# Reading a nanobody interface through its mutations

The target is a DUF1476 domain-containing protein from Polymorphobacter.

Target sequence: MTTFDEREAGFEAKFTHDADVEFRIVARANKLLGTWAAGKLGMTPEASEDYARTVVHAEFEKAGHQGVFDKIFSDLAVRGIGISAADVRAAMDATQAEARHQIMDVA

Starting nanobody, numbered sequentially like the target: QVQLVESGGGLVQAGGSLRLSCAASGIDIIISIMAWYRQDPGKQRALVARIYTEDRTKYDDSVKGRFTISRDNAKNTVHLQMNSLKPEDTAVYYCNADDLFREPEYWGQGTQVTVSS

Co-folded model of the target and the binder:
Amino acid sequence: MTTFDEREAGFEAKFTHDADVEFRIVARANKLLGTWAAGKLGMTPEASEDYARTVVHAEFEKAGHQGVFDKIFSDLAVRGIGISAADVRAAMDATQAEARHQIMDVA
Amino acid sequence: QVQLVESGGGLVQAGGSLRLSCAASGIDIIISIMAWYRQDPGKQRALVARIYTEDRTKYDDSVKGRFTISRDNAKNTVHLQMNSLKPEDTAVYYCNADDLFREPEYWGQGTQVTVSS
């Protein structure tokens, strides 16, 4: 039998020992964040899903929260939405926490 | 509709090479964890190789140094380069996509690899 030989070291508990779980949390967080931003932009449900996908894509293509922040802040600013940088960062923190809750508590 | 189509399997002599391809449609492999699994008769599918969204890879110990997983984002396609093939590599190989956006897991139909002595 061929098995995936991976071990998490250090403090990572049994619930977060797999790198796959962290990618799922990151993806869920960015999906929630994109939905939040689409709401501020007044998008239809279909457009909101497409927008959220672009936010998730940006996270993984550019490998970082800063790229996502820049995208969200710029998109809101271009449409004249009065959302501060602090508001965007607070939304990022809140959606990260919610995504972790949704994935870890269901598991 | 998500579809994963494997190709590149076949019969090869020991020591030879094959390149498997998995063409994906209906999903974005950039936001997916892609993998190759193998299945032996009467057994569960076992991970062979995985490629994460950041191109980080992981391999089963039995294939390290011989197999390479890679992806072509422009073609939305994942490959498994199989070198120095051994008879014990004989199996049905499946493409697997773990779509991080929509969350269901997807499987291809499988491609047979047969390595003769």

All structures here are models, and every gain, loss or tie in binding is computed rather than measured.

## Contacts along the three CDR loops

What happens when the binder takes Ile33 to Glu and Thr53 to Ile? In the starting design, which serves as the reference, Ile33 grazes the target's Asp20 and Phe23, and Thr53 rests on its Phe60. The variant ranks far worse and has no reliable pose. Placing a carboxylate near Asp20 may be costly, though either mutation could be responsible.

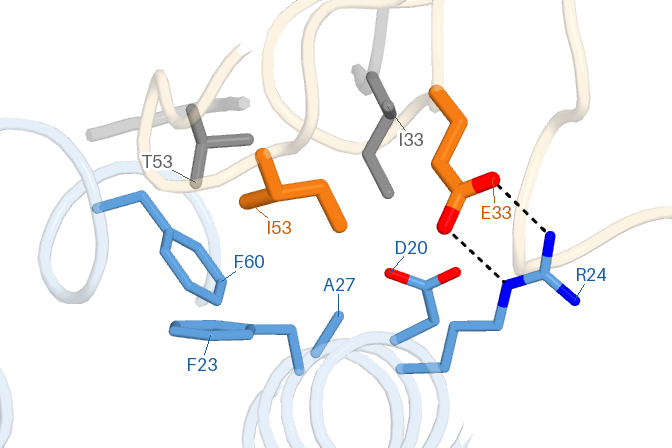
Ile33 to Glu and Thr53 to Ile near target Asp20, Phe23 and Phe60, with old side chains gray, new ones orange and target residues blue. In every panel, a dashed line is a polar contact in that particular model; the text follows the consensus of the predictions, so the two can differ.

How does Glu103 to Trp fare in CDR3, where the glutamate forms a salt bridge with the target's Arg28? It is predicted to impair binding severely. No convincing complex emerges, probably because a bulky, neutral ring cannot replace the charge pairing.

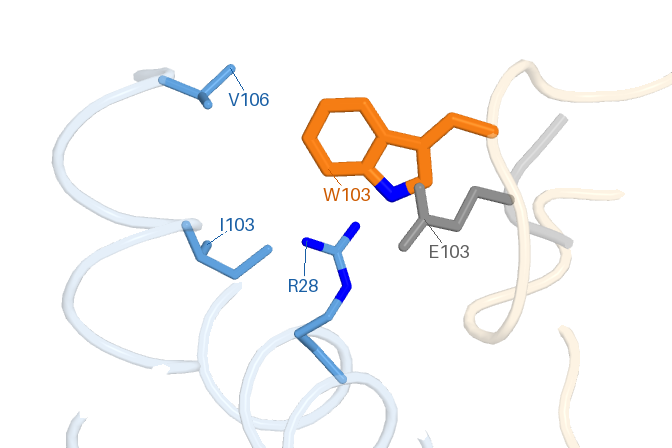
Glu103 to Trp beside target Arg28, Ile103 and Val106.

What about Ile31 to Leu with Tyr52 to Phe? Ile31 lies against the target's Val56, His57 and Phe60, while Tyr52 touches its Asp20 and Phe23 and hydrogen-bonds to Asp20. This variant ranks worse. The binder shifts, Leu31 trades Phe60 for the target's Arg53, and Phe52 keeps its packing but lacks the hydroxyl to bond with Asp20. The binder's Asp28 also loses its hydrogen bond to target His57, so several small losses may add up.

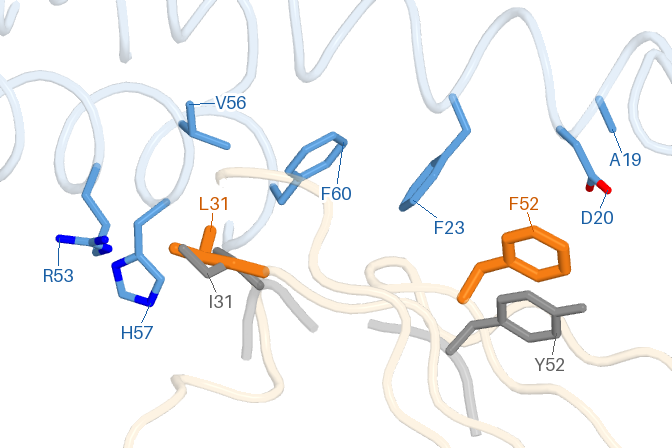
Ile31 to Leu and Tyr52 to Phe, with target Asp20, Phe23, Arg53, Val56, His57 and Phe60.

Suppose Tyr52 to Phe comes with Leu100 to Gln instead? Tyr52 bonds to target Asp20, and Leu100 nestles among the target's Phe23, Arg24, Ala27 and Phe60. Predicted binding is greatly impaired, and the pose becomes uncertain. A polar amide likely suits this mostly hydrophobic pocket poorly, although the tyrosine hydroxyl is missing too.

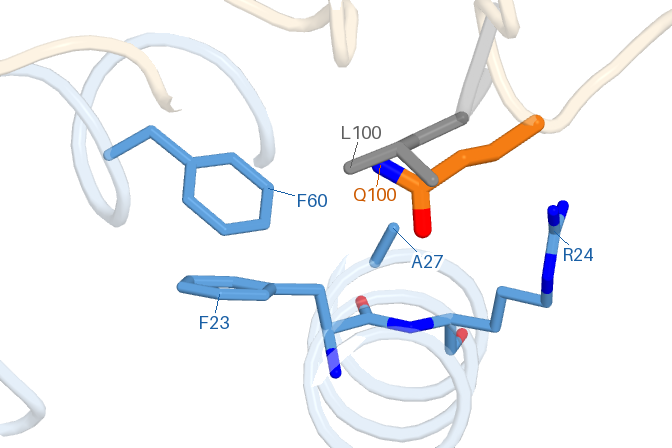
Leu100 to Gln, laid onto the reference pose among target Phe23, Arg24, Ala27 and Phe60.

What follows from Asp98 to Ser and Phe101 to Arg? Asp98 makes a salt bridge with the target's Arg24. Phe101 contacts the target's Lys31, Glu49, Ala52, Arg53 and Val56, and hydrogen-bonds to Lys31 through the backbone. The pair ranks far worse, with no dependable placement. Exchanging a well-packed ring for a positive charge near Lys31 and Arg53 is a plausible cause, but the two mutations are not separated.

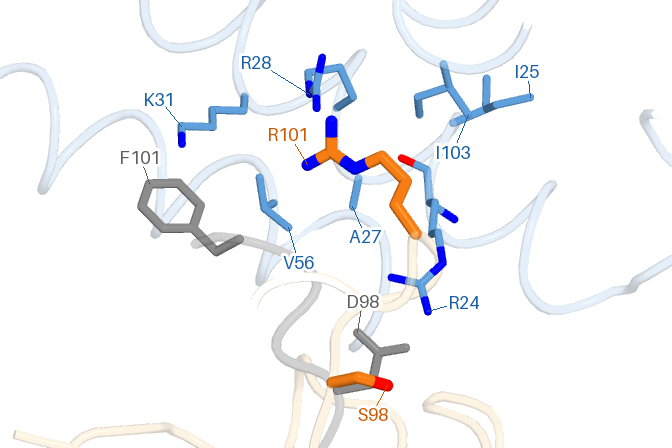
Asp98 to Ser and Phe101 to Arg, laid onto the reference pose near target Arg24, Lys31 and Val56.

## Around the target's Asp20, Phe23 and Arg24

In CDR2, Thr53 touches the target's Phe60 and Glu54 its Phe23. What do Thr53 to Pro and Glu54 to Asp do? Together they are predicted to improve binding, and the variant becomes the reference. Pro53 reaches both phenylalanines, Asp54 stays on Phe23, and the binder's Tyr52 adds a contact with target Ala19. Proline may steady the loop while offering a nonpolar surface to the rings, though the gain belongs to the pair.

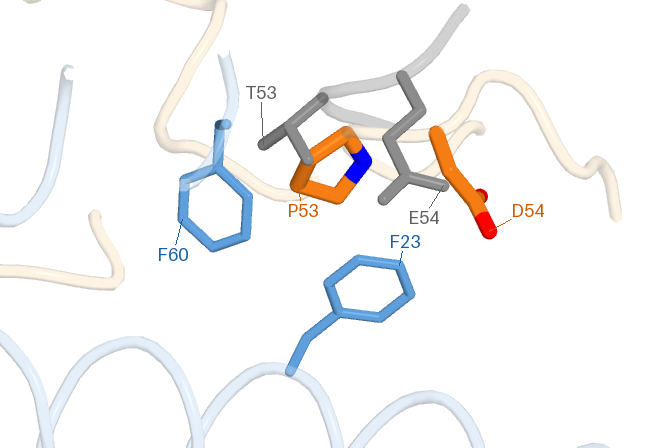
Thr53 to Pro and Glu54 to Asp against target Phe23 and Phe60.

The binder's Arg56 only brushes target Ala19 and Phe23, while Asp98 pairs with target Arg24. Where do Arg56 to Thr and Asp98 to Arg leave the design? It ranks better, and both mutations are carried forward. Thr56 makes no lasting contact. Arg98 lies against Arg24 despite their like charges, and the binder's Glu103 gains a salt bridge to Arg24. Arginines can stack, and the nearby acid may offset their repulsion, but neither mutation is tested alone.

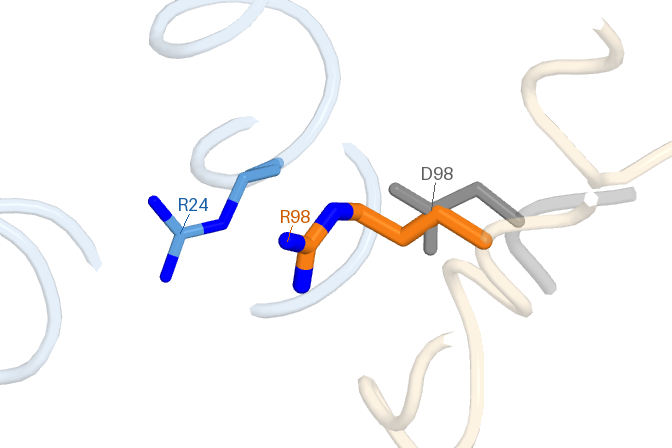
Asp98 to Arg next to target Arg24.

What is the effect of Leu100 to Tyr, at the site enclosed by target Phe23, Arg24, Ala27 and Phe60? The variant ranks far below the reference and finds no trustworthy pose. Tyrosine is larger than leucine and carries a polar tip, and the pocket may accommodate neither feature.

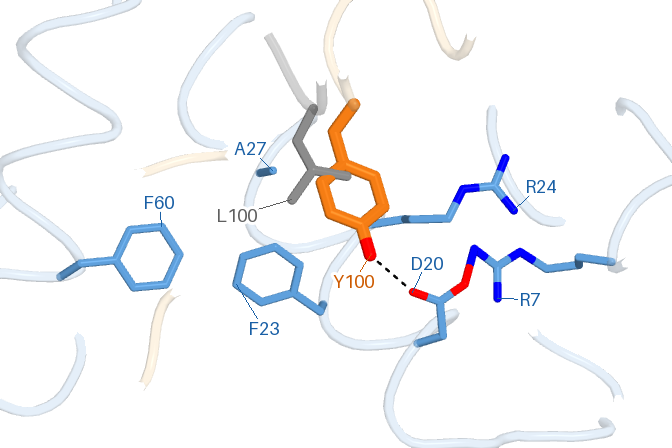
Leu100 to Tyr among target Phe23, Arg24, Ala27 and Phe60.

How does the design respond to Tyr52 to Leu, given that the tyrosine packs against target Asp20 and Phe23 and hydrogen-bonds to Asp20? A large impairment of binding is predicted. The pose moves, and Leu52 touches target Ala19 and Phe23 but no longer Asp20. The ring and its hydroxyl probably help hold the binder in position.

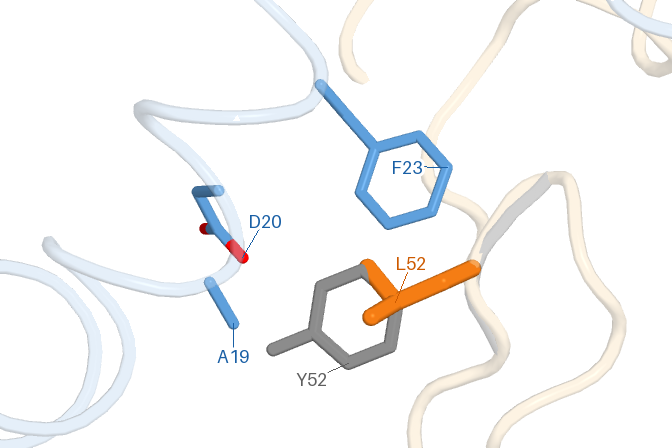
Tyr52 to Leu near target Ala19, Asp20 and Phe23, with the old binder laid onto the new pose.

In the reference, Ile33 leans on target Asp20 and Arg98 on target Arg24. What comes of Ile33 to Thr with Arg98 to Gln? The result ranks worse. Neither new residue keeps a steady hold on the target, and the binder's Glu103 loses its bridge to Arg24. The shorter side chains may simply fall out of reach.

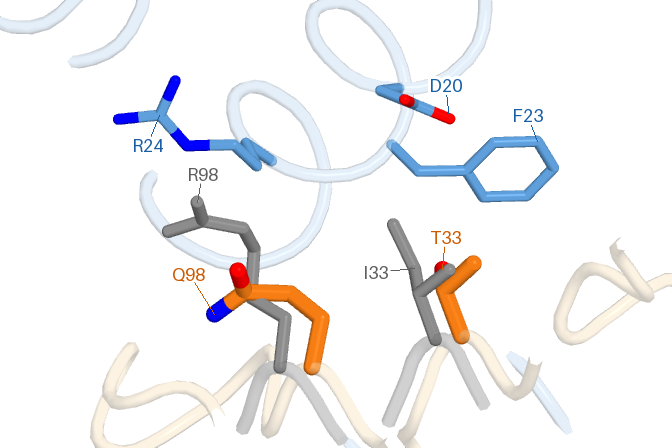
Ile33 to Thr and Arg98 to Gln, with target Asp20, Phe23 and Arg24.

## The His57 edge and the aromatic patch

What if the binder takes Asp28 to Thr and Lys58 to Ser? Asp28 hydrogen-bonds to the target's His57, whereas Lys58 has no consistent target contact. This is predicted to impair binding sharply, leaving no credible pose. Loss of the His57 bond is the more obvious suspect, though an indirect role for Lys58 cannot be excluded.

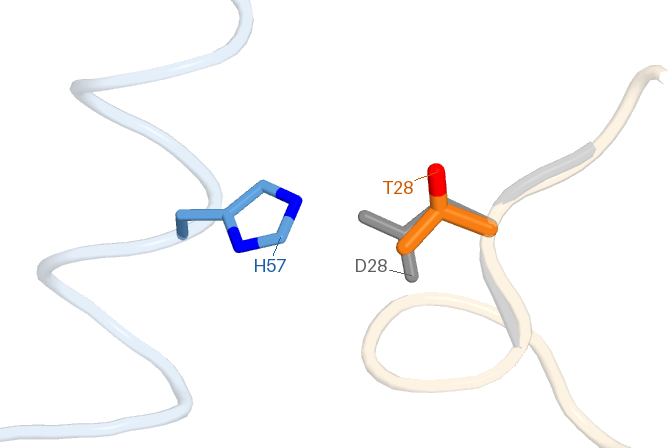
Asp28 to Thr, laid onto the reference pose beside target His57.

How do Tyr52 to Leu and Leu100 to Phe behave together? Both original residues touch target Phe23, with Tyr52 also bonding to Asp20 and Leu100 also reaching Arg24, Ala27 and Phe60. The combination ranks far worse. Leu52 retains only Phe23, Phe100 loses Phe60, and the pose shifts so that the binder's Arg38, Ala46 and Asp60 meet target Phe4. Since Leu52 alone already ranks far worse, this shows only that Phe100 does not rescue it.

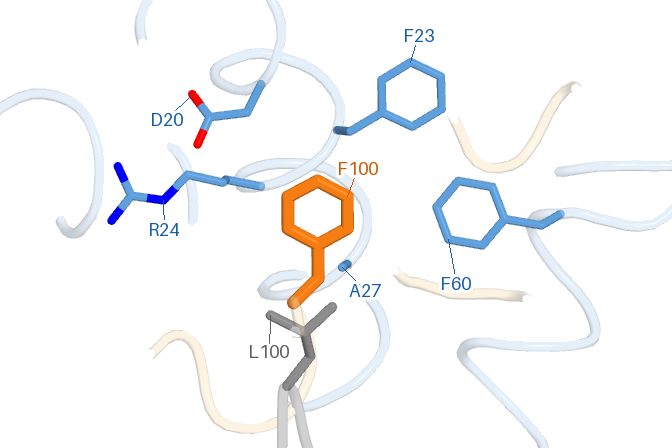
Leu100 to Phe with target Asp20, Phe23, Arg24, Ala27 and Phe60.

Pro53 spans target Phe23 and Phe60, and Asp54 touches Phe23. What results from Pro53 to Tyr and Asp54 to Glu? Predicted binding is heavily impaired. In a displaced pose, Tyr53 keeps only Phe60, and Glu54 just skims target Lys62 and Ala63. The starting design also has Glu54, so the bulk of tyrosine seems the likelier problem.

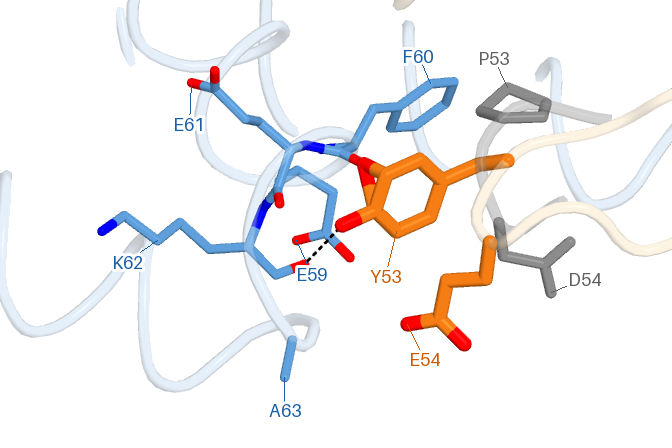
Pro53 to Tyr and Asp54 to Glu near target Phe60, Lys62 and Ala63, with the old binder laid onto the new pose.

## CDR3 and its partners in CDR1 and CDR2

Asp28 bonds to target His57, and Glu103 pairs with target Arg24. How does a variant with Asp28 to Gly and Glu103 to Arg rank? Far worse, and it cannot be placed with confidence. Glycine removes the bonding side chain, while arginine would bring a positive charge toward target Arg24 and Arg28. Either could account for the drop.

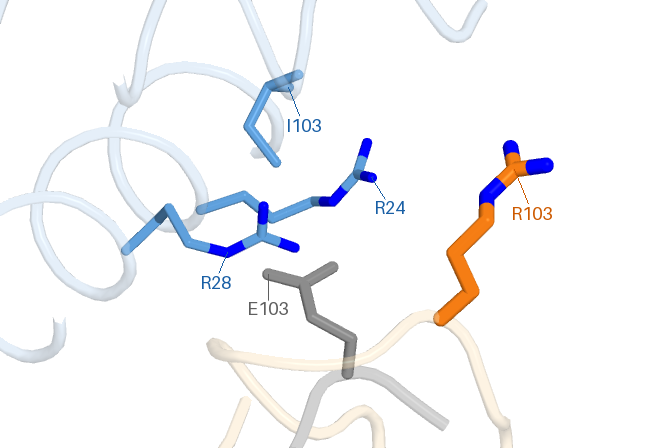
Glu103 to Arg, laid onto the reference pose near target Arg24 and Arg28.

What do Arg98 to His and Leu100 to Lys bring? Both original residues contact target Arg24, and Leu100 also meets Phe23, Ala27 and Phe60. These mutations are predicted to impair binding greatly, and no clear pose remains. Burying a lysine charge beside Arg24 is probably unfavorable, though His98 may contribute.

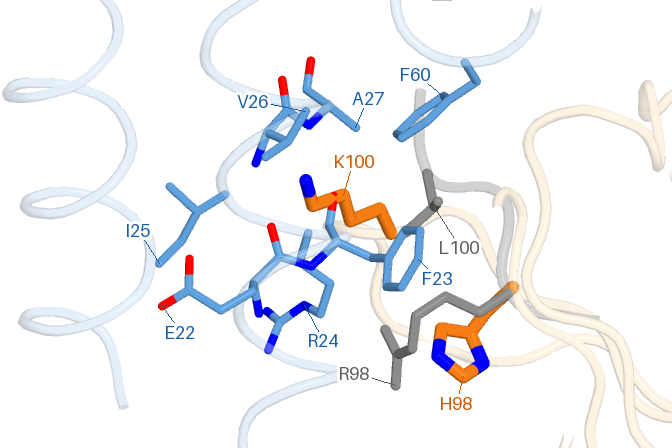
Arg98 to His and Leu100 to Lys, laid onto the reference pose near target Phe23, Arg24, Ala27 and Phe60.

Pro104 makes no steady contact with the target, so what does Pro104 to Glu do? It ranks better and becomes the new reference. Glu104 also stays clear of the target, and two salt bridges disappear: binder Arg102 with target Glu49, and binder Glu103 with target Arg24. The contacts do not explain the gain, which might reflect a change in how CDR3 bends.

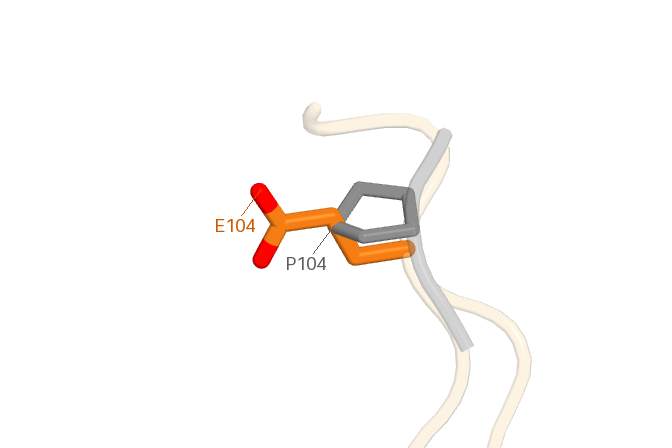
Pro104 to Glu, with no target residue near enough to be drawn.

Tyr52 covers target Ala19, Asp20 and Phe23 and hydrogen-bonds to Asp20. How does Tyr52 to Ile compare? The mutation is predicted to impair binding. Ile52 touches only Phe23, and the binder's Asp28 and Arg50 lose their packing against target His57 and Asp20, respectively. Like leucine, isoleucine appears unable to replace the ring and its hydroxyl.

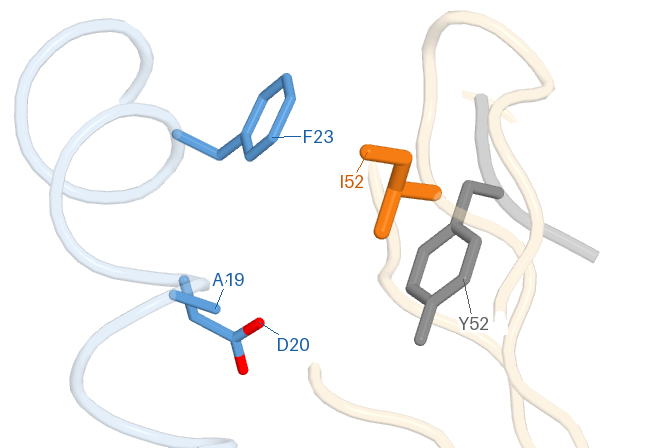
Tyr52 to Ile beside target Ala19, Asp20 and Phe23.

What happens with Pro53 to Thr and Arg98 to Asp, which restore two starting residues? Pro53 sits on target Phe23 and Phe60, and Arg98 on target Arg24. The variant ranks about the same, and the reference stays. Thr53 touches both rings, Asp98 recovers its salt bridge to Arg24, and the binder's Ile30 gains target Phe60, while its Asp28 and Arg50 lose some packing. Both positions seem to allow alternatives, which cautions against crediting Pro53 or Arg98 alone for the earlier gains.

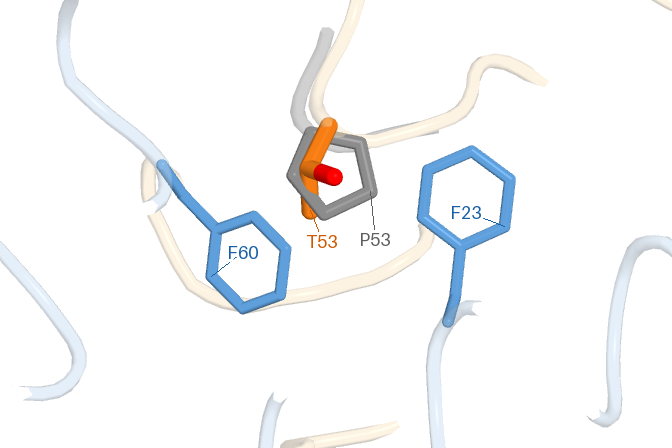
Pro53 to Thr against target Phe23 and Phe60.

## What this target wants

The best design carries Thr53 to Pro, Glu54 to Asp, Arg56 to Thr, Asp98 to Arg and Pro104 to Glu. It ranks far better than the start, and its interface is modelled with confidence.

Final sequence: QVQLVESGGGLVQAGGSLRLSCAASGIDIIISIMAWYRQDPGKQRALVARIYPDDTTKYDDSVKGRFTISRDNAKNTVHLQMNSLKPEDTAVYYCNARDLFREEEYWGQGTQVTVSS

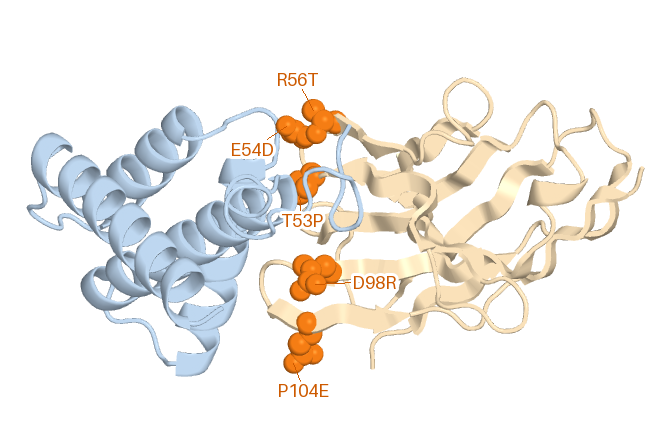
The final complex, with the target pale blue, the binder pale orange and side chains that differ from the start as orange spheres.

The predictions favor a close nonpolar fit over the target's Phe23 and Phe60, with a medium-sized aliphatic leucine at binder position 100 and a compact proline or threonine at 53. Position 52 does best as tyrosine, whose ring meets target Phe23 while its hydroxyl reaches Asp20. They also favor keeping the binder's hydrophobic Ile31 and Phe101 against the helix bearing target Val56, although these were only mutated alongside other residues.

Around that core, the predictions favor an acid at binder position 103 for target Arg28 and, less certainly, Asp28 for target His57. Position 98 can meet target Arg24 with either arginine or aspartate, and glutamate is preferred to proline at 104 without touching the target. The changes to avoid are tyrosine at 100, aliphatic replacements at 52 and tryptophan at 103. Paired mutations also warn against polar or charged residues at 100, positive charge at 101 or 103, an acid at 33 and a large ring at 53.